The target is the endoribonuclease YoeB from Lactobacillales.

Target sequence: MSQWIIIPHKLVKRDDIPKLEQASLKEDFNEIVAILKENPYSRVRRMEKLNPKNREIYSMRINVQHRVVYTIDKKQKLVKIWSAWSHYEQRVPKK

Starting nanobody, numbered sequentially along its chain: EVQLVESGGGLVQAGESLRLSCAASGSDVSRVMVGWYRQPPGKQREGVAAILRLGETMYAESVKGRFAISKANAKNTVYLQMNSLRPEDTAVYYCKVYFLLEDYWGQGTQVTVSS

Every structure, gain, loss and neutral result below is computed rather than measured.

## Step 1: V32→K + E56→Y

The predicted binding outlook for V32→K + E56→Y is strongly negative against the starting nanobody, our first baseline. Binder V32 in CDR1 only grazes target E31, while E56 in CDR2 rests on target V44 and hydrogen-bonds to the backbone of target R45. The variant has no reliable pose, so we cannot tell which swap does the damage.

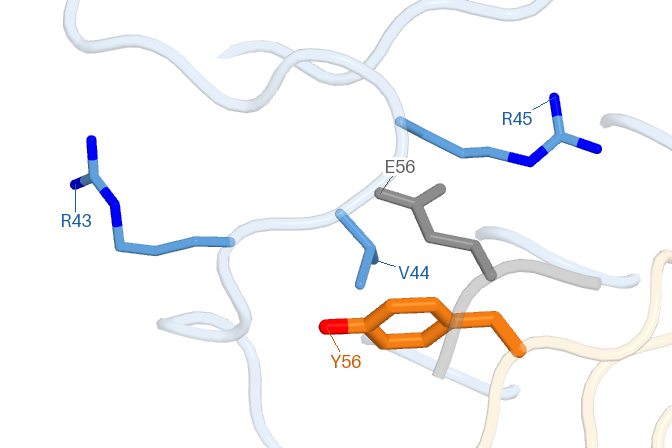
E56→Y beside target R43, V44 and R45, with the old side chain gray, the new one orange and target residues blue. In every panel, a dashed line is a polar contact in that particular model; the text counts only contacts that most of the models share.

## Step 2: Y98→L + L101→W

With Y98→L + L101→W in CDR3, the nanobody is predicted to bind worse. Binder Y98 lies against target N30 and A34, whereas leucine meets target E38. Binder L101 brushes target N30, and tryptophan finds no lasting partner. Binder L100 gains contact with target V33, apparently too little to compensate.

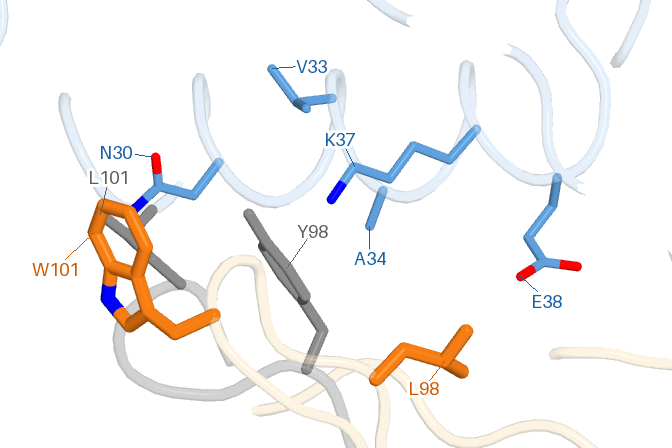
Y98→L + L101→W with target N30, V33, A34, K37 and E38.

## Step 3: E56→W + Y98→K

I read E56→W + Y98→K as a large predicted loss. The swaps replace the glutamate beside target V44 and the ring covering target N30 and A34. Lysine may be a poor substitute for that flat packing surface, but there is no dependable pose to check.

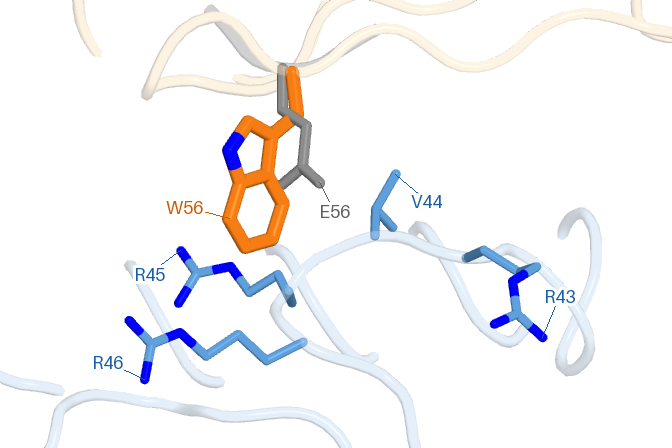
E56→W laid onto the baseline pose, near target R43, V44, R45 and R46.

## Step 4: V29→I + M58→L

If V29→I + M58→L is introduced, binding is expected to weaken. Binder V29 in CDR1 has no stable contact, while M58 in CDR2 sits against target I35 and V44. Branched leucine may fit this hydrophobic patch less well than flexible methionine, though the variant's placement is uncertain.

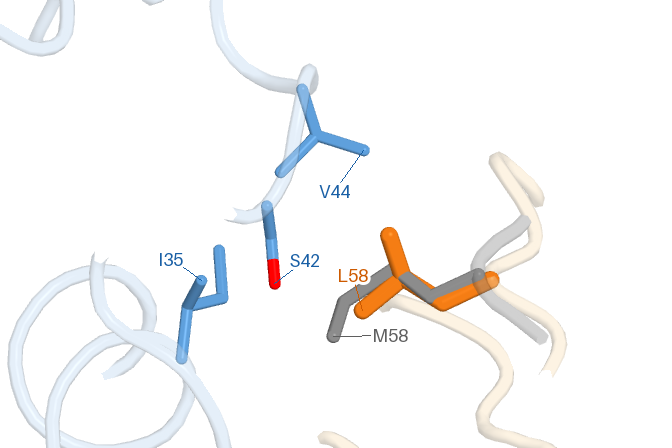
M58→L with target I35, S42 and V44.

## Step 5: R31→Y + E56→L

For R31→Y + E56→L, the computed outlook is strongly negative. Binder R31 in CDR1 forms a salt bridge with target E27, which tyrosine cannot reproduce. Likewise, leucine's side chain cannot hydrogen-bond to the backbone of target R45. Either loss could matter, and no convincing pose emerges.

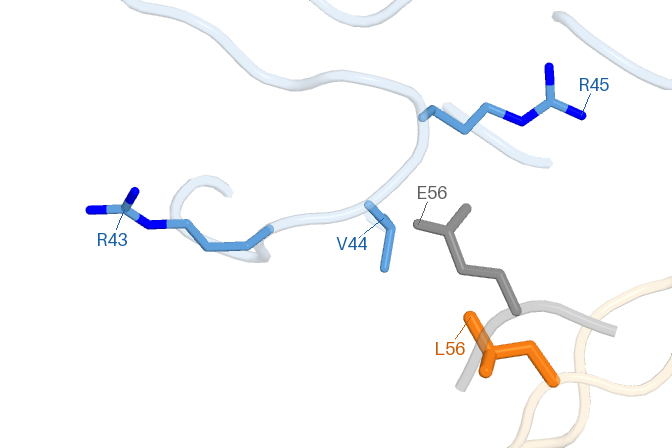
E56→L with target R43, V44 and R45.

## Step 6: L52→N + R53→K

With L52→N + R53→K in CDR2, modelled binding is far worse. Binder L52 contacts target E31, I35 and V44, and binder R53 forms salt bridges with target E27 and D28. Asparagine offers less hydrophobic surface, and lysine keeps the charge but lacks arginine's broad hydrogen-bonding head. Without a settled pose, both explanations remain guesses.

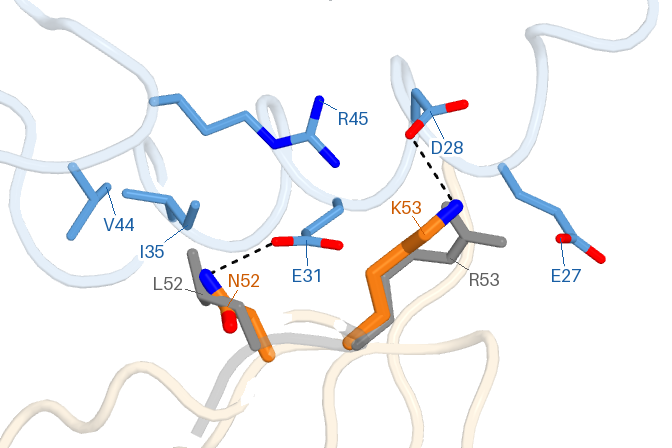
L52→N + R53→K with target E27, D28, E31, I35, V44 and R45.

## Step 7: L52→V + Y98→W

As I see it, L52→V + Y98→W is a large loss in predicted binding. Valine shortens the side chain reaching target E31, I35 and V44, while tryptophan enlarges the ring over target N30 and A34. A gap or crowding is conceivable, but the variant cannot be placed reliably.

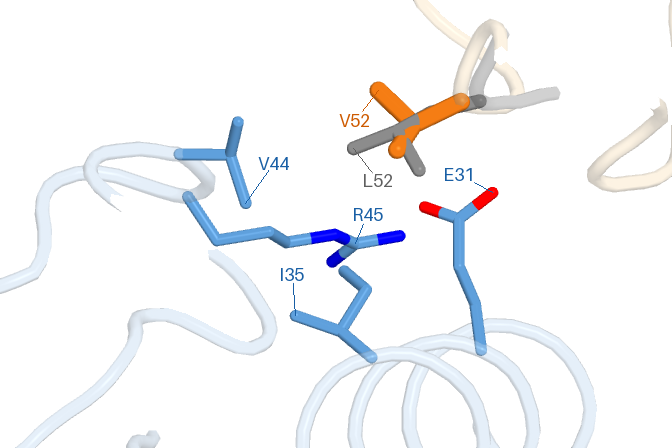
L52→V with target E31, I35, V44 and R45.

## Step 8: L52→Q + L101→F

If L52→Q + L101→F is introduced, binding is predicted to improve. The pose shifts. Where binder L101 merely brushed target N30, F101 nestles among target I6, P8, K13, I17, F29 and V33. This largely hydrophobic pocket suits an aromatic ring and plausibly drives the gain, although neither swap is tested alone.

Binder Q52 retains target E31 and I35 but lets go of V44, and binder E56 loses its contacts. Meanwhile, binder R53 adds a salt bridge to target E31, and framework G47 gains a backbone hydrogen bond with target M1. Both swaps enter the baseline.

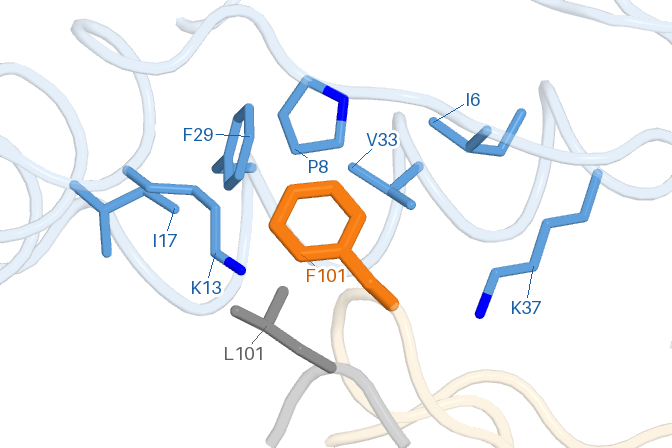
L101→F, with the old binder laid onto the new pose, among target I6, P8, K13, I17, F29, V33 and K37.

## Step 9: G55→D + F99→Y

The predicted outlook for G55→D + F99→Y is positive. Binder F99 in CDR3 only skims target N30 and K37, whereas tyrosine, with its added hydroxyl, hydrogen-bonds to target K26. Position 55 in CDR2 has no steady contact before or after, so the new bond is the likelier cause. Binder R53 gives up its salt bridge to target E31, and binder D103 its packing against target K37. Both swaps are carried forward.

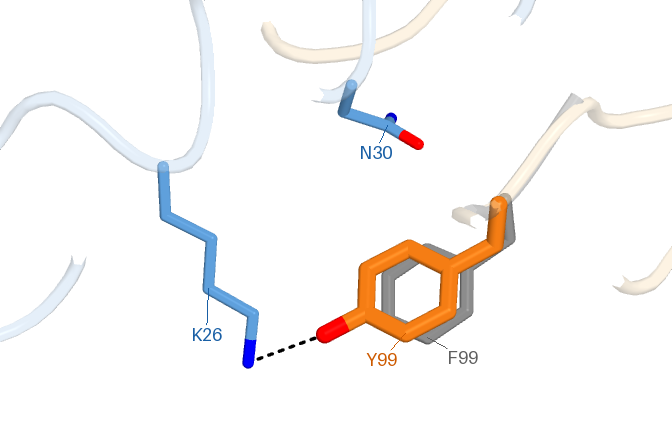
F99→Y with target K26 and N30.

## Step 10: V32→Y + A50→Y

With V32→Y + A50→Y in place, the nanobody is expected to bind worse than the new baseline. Binder position 32 stays at the fringe of the interface. In CDR2, A50 hardly reaches target M1, while Y50 presses against target M1 and E38. However, framework Y37 loses contact with target Q3, so the added bulk may simply trade one contact for others.

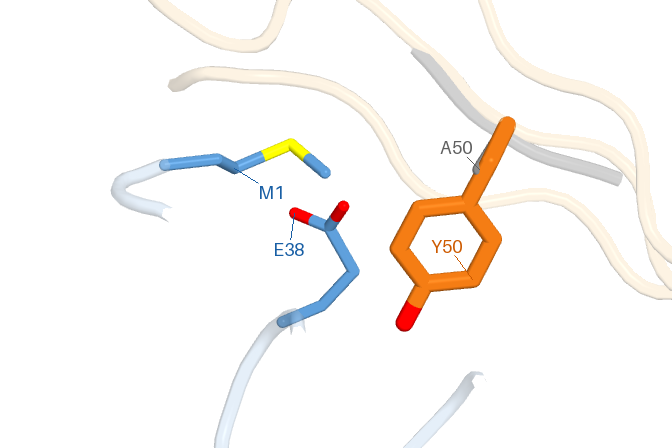
A50→Y with target M1 and E38.

## Step 11: R53→V + F101→K

I take R53→V + F101→K as a large computed loss. Valine cannot keep the salt bridge to target D28, and lysine would put a charge in the hydrophobic pocket that binder F101 fills. Both look costly, but no trustworthy pose is available and their effects cannot be separated.

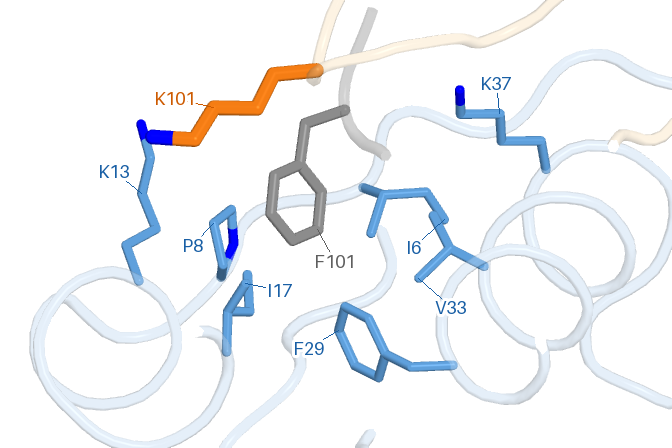
F101→K laid onto the baseline pose, among target I6, P8, K13, I17, F29, V33 and K37.

## Step 12: V29→I + E102→D

If V29→I + E102→D is introduced, predicted binding stays about the same. Binder position 29 still has no stable partner. Position 102 in CDR3 bonds to target K37 through its backbone, which aspartate does too. The tolerance of I29 hints that M58→L was the liability in step 4, albeit on another baseline. Neither swap is kept.

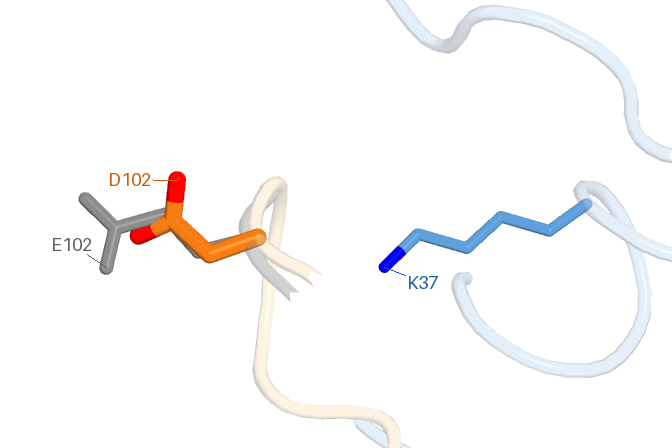
E102→D with target K37.

## Step 13: A50→Y + E56→T

For A50→Y + E56→T, the modelled outlook is neutral. Binder Y50 again meets target M1 and E38, and binder Y37 again loses target Q3, perhaps an even exchange. Neither glutamate nor threonine at binder position 56 engages the target in this pose. The baseline stands.

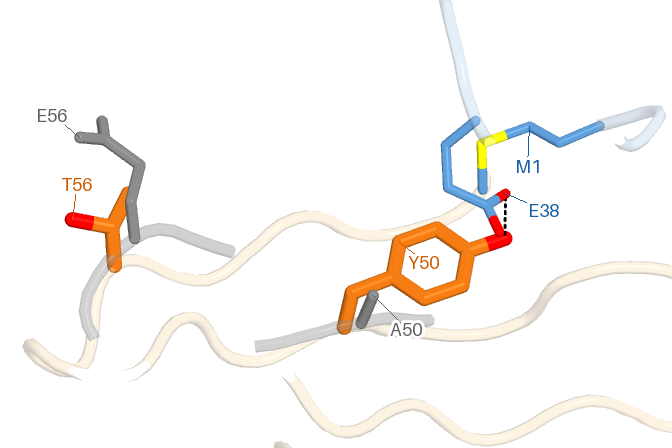
A50→Y + E56→T with target M1 and E38.

## Step 14: R53→M + Y59→T

With R53→M + Y59→T in CDR2, predicted binding is worse. Methionine preserves the packing against target E27 and E31 and the backbone hydrogen bond to E31, but loses the salt bridge to target D28. Binder position 59 only grazes target M1 either way, and binder A60 gains contact there. The missing positive charge is the most plausible cause.

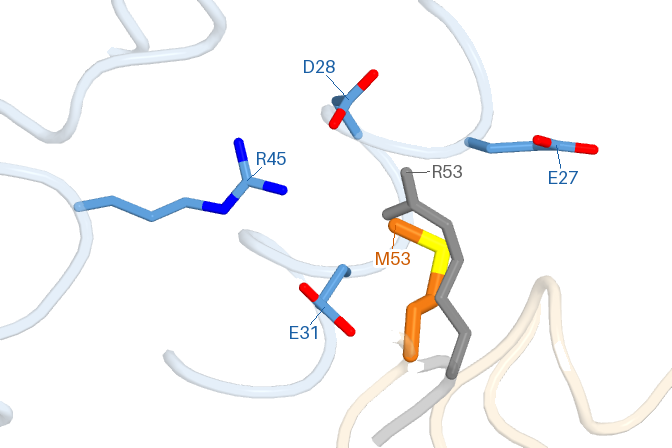
R53→M with target E27, D28, E31 and R45.

## Step 15: Y99→D + E102→Q

To my eye, Y99→D + E102→Q is a loss for modelled binding. Binder D99 drops the hydrogen bond to target K26, probably because it is too short, despite its complementary charge. Binder Q102 loses the backbone bond to target K37, and binder L100 slips off target K26, suggesting that the loop sits less snugly.

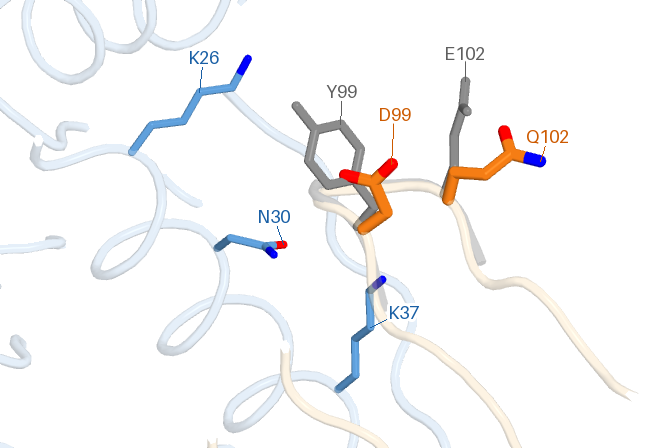
Y99→D + E102→Q with target K26, N30 and K37.

## Step 16: V32→Y + L54→S

If V32→Y + L54→S is introduced, binding is expected to change little. Binder Y32, like valine, just skims target N30 and E31, and position 54 in CDR2 remains without a steady contact. Binder R53 gains a hydrogen bond to the backbone of target E27, perhaps offsetting the contacts lost between binder Q52 and target E31 and between binder E102 and target K37. Neither swap is kept. Since V32→Y and A50→Y are each tolerated in other pairings, the loss in step 10 may reflect their combination.

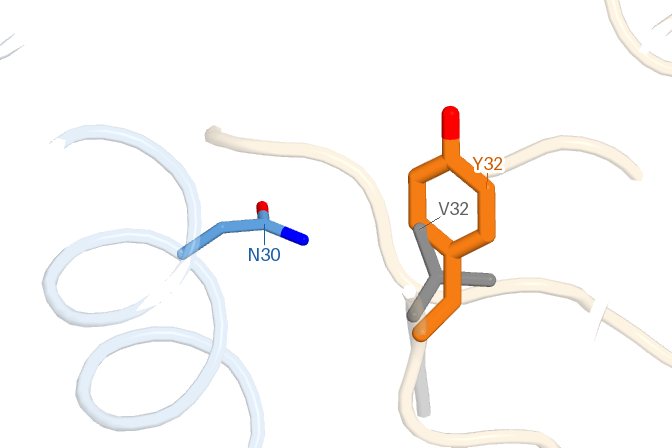
V32→Y with target N30.

## What this target wants

The best design carries L52→Q + G55→D + F99→Y + L101→F. It is predicted to bind far better than the start, with moderate confidence in its interface.

Final sequence: EVQLVESGGGLVQAGESLRLSCAASGSDVSRVMVGWYRQPPGKQREGVAAIQRLDETMYAESVKGRFAISKANAKNTVYLQMNSLRPEDTAVYYCKVYYLFEDYWGQGTQVTVSS

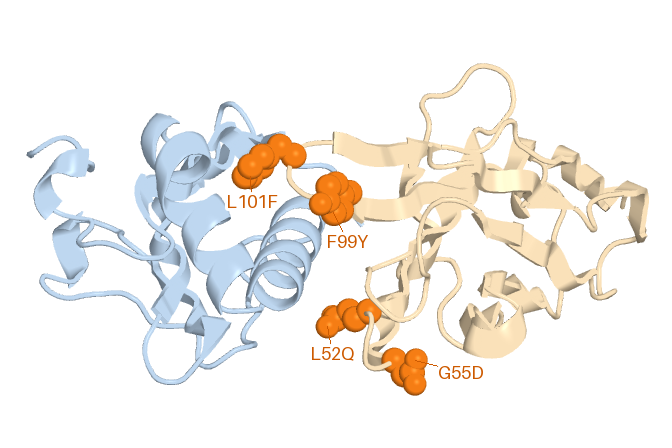
The final complex, with the target pale blue, the binder pale orange and the side chains changed from the start as orange spheres.

The predictions favor a CDR3 that combines hydrophobic packing with polar contacts. Phenylalanine at binder position 101 fills the pocket around target I6, I17, F29 and V33, and tyrosine at 99 reaches target K26. Binder Y98 and L100 lie along the target helix, while binder D103 and the backbone of E102 engage target K37. Binder Y98 and framework Y37 both hydrogen-bond to target E38.

They also favor positive charge facing the helix's acidic end, with binder R31 at target E27 and binder R53 at target D28. Nearby, glutamine at binder position 52 is compatible with packing against target E31 and I35.

The changes to avoid, all inferred from paired swaps, are removing either arginine, replacing Y98, shortening position 52 or 99, and putting a charge at 101. Extra bulk at binder positions 32 and 50 brings no predicted benefit.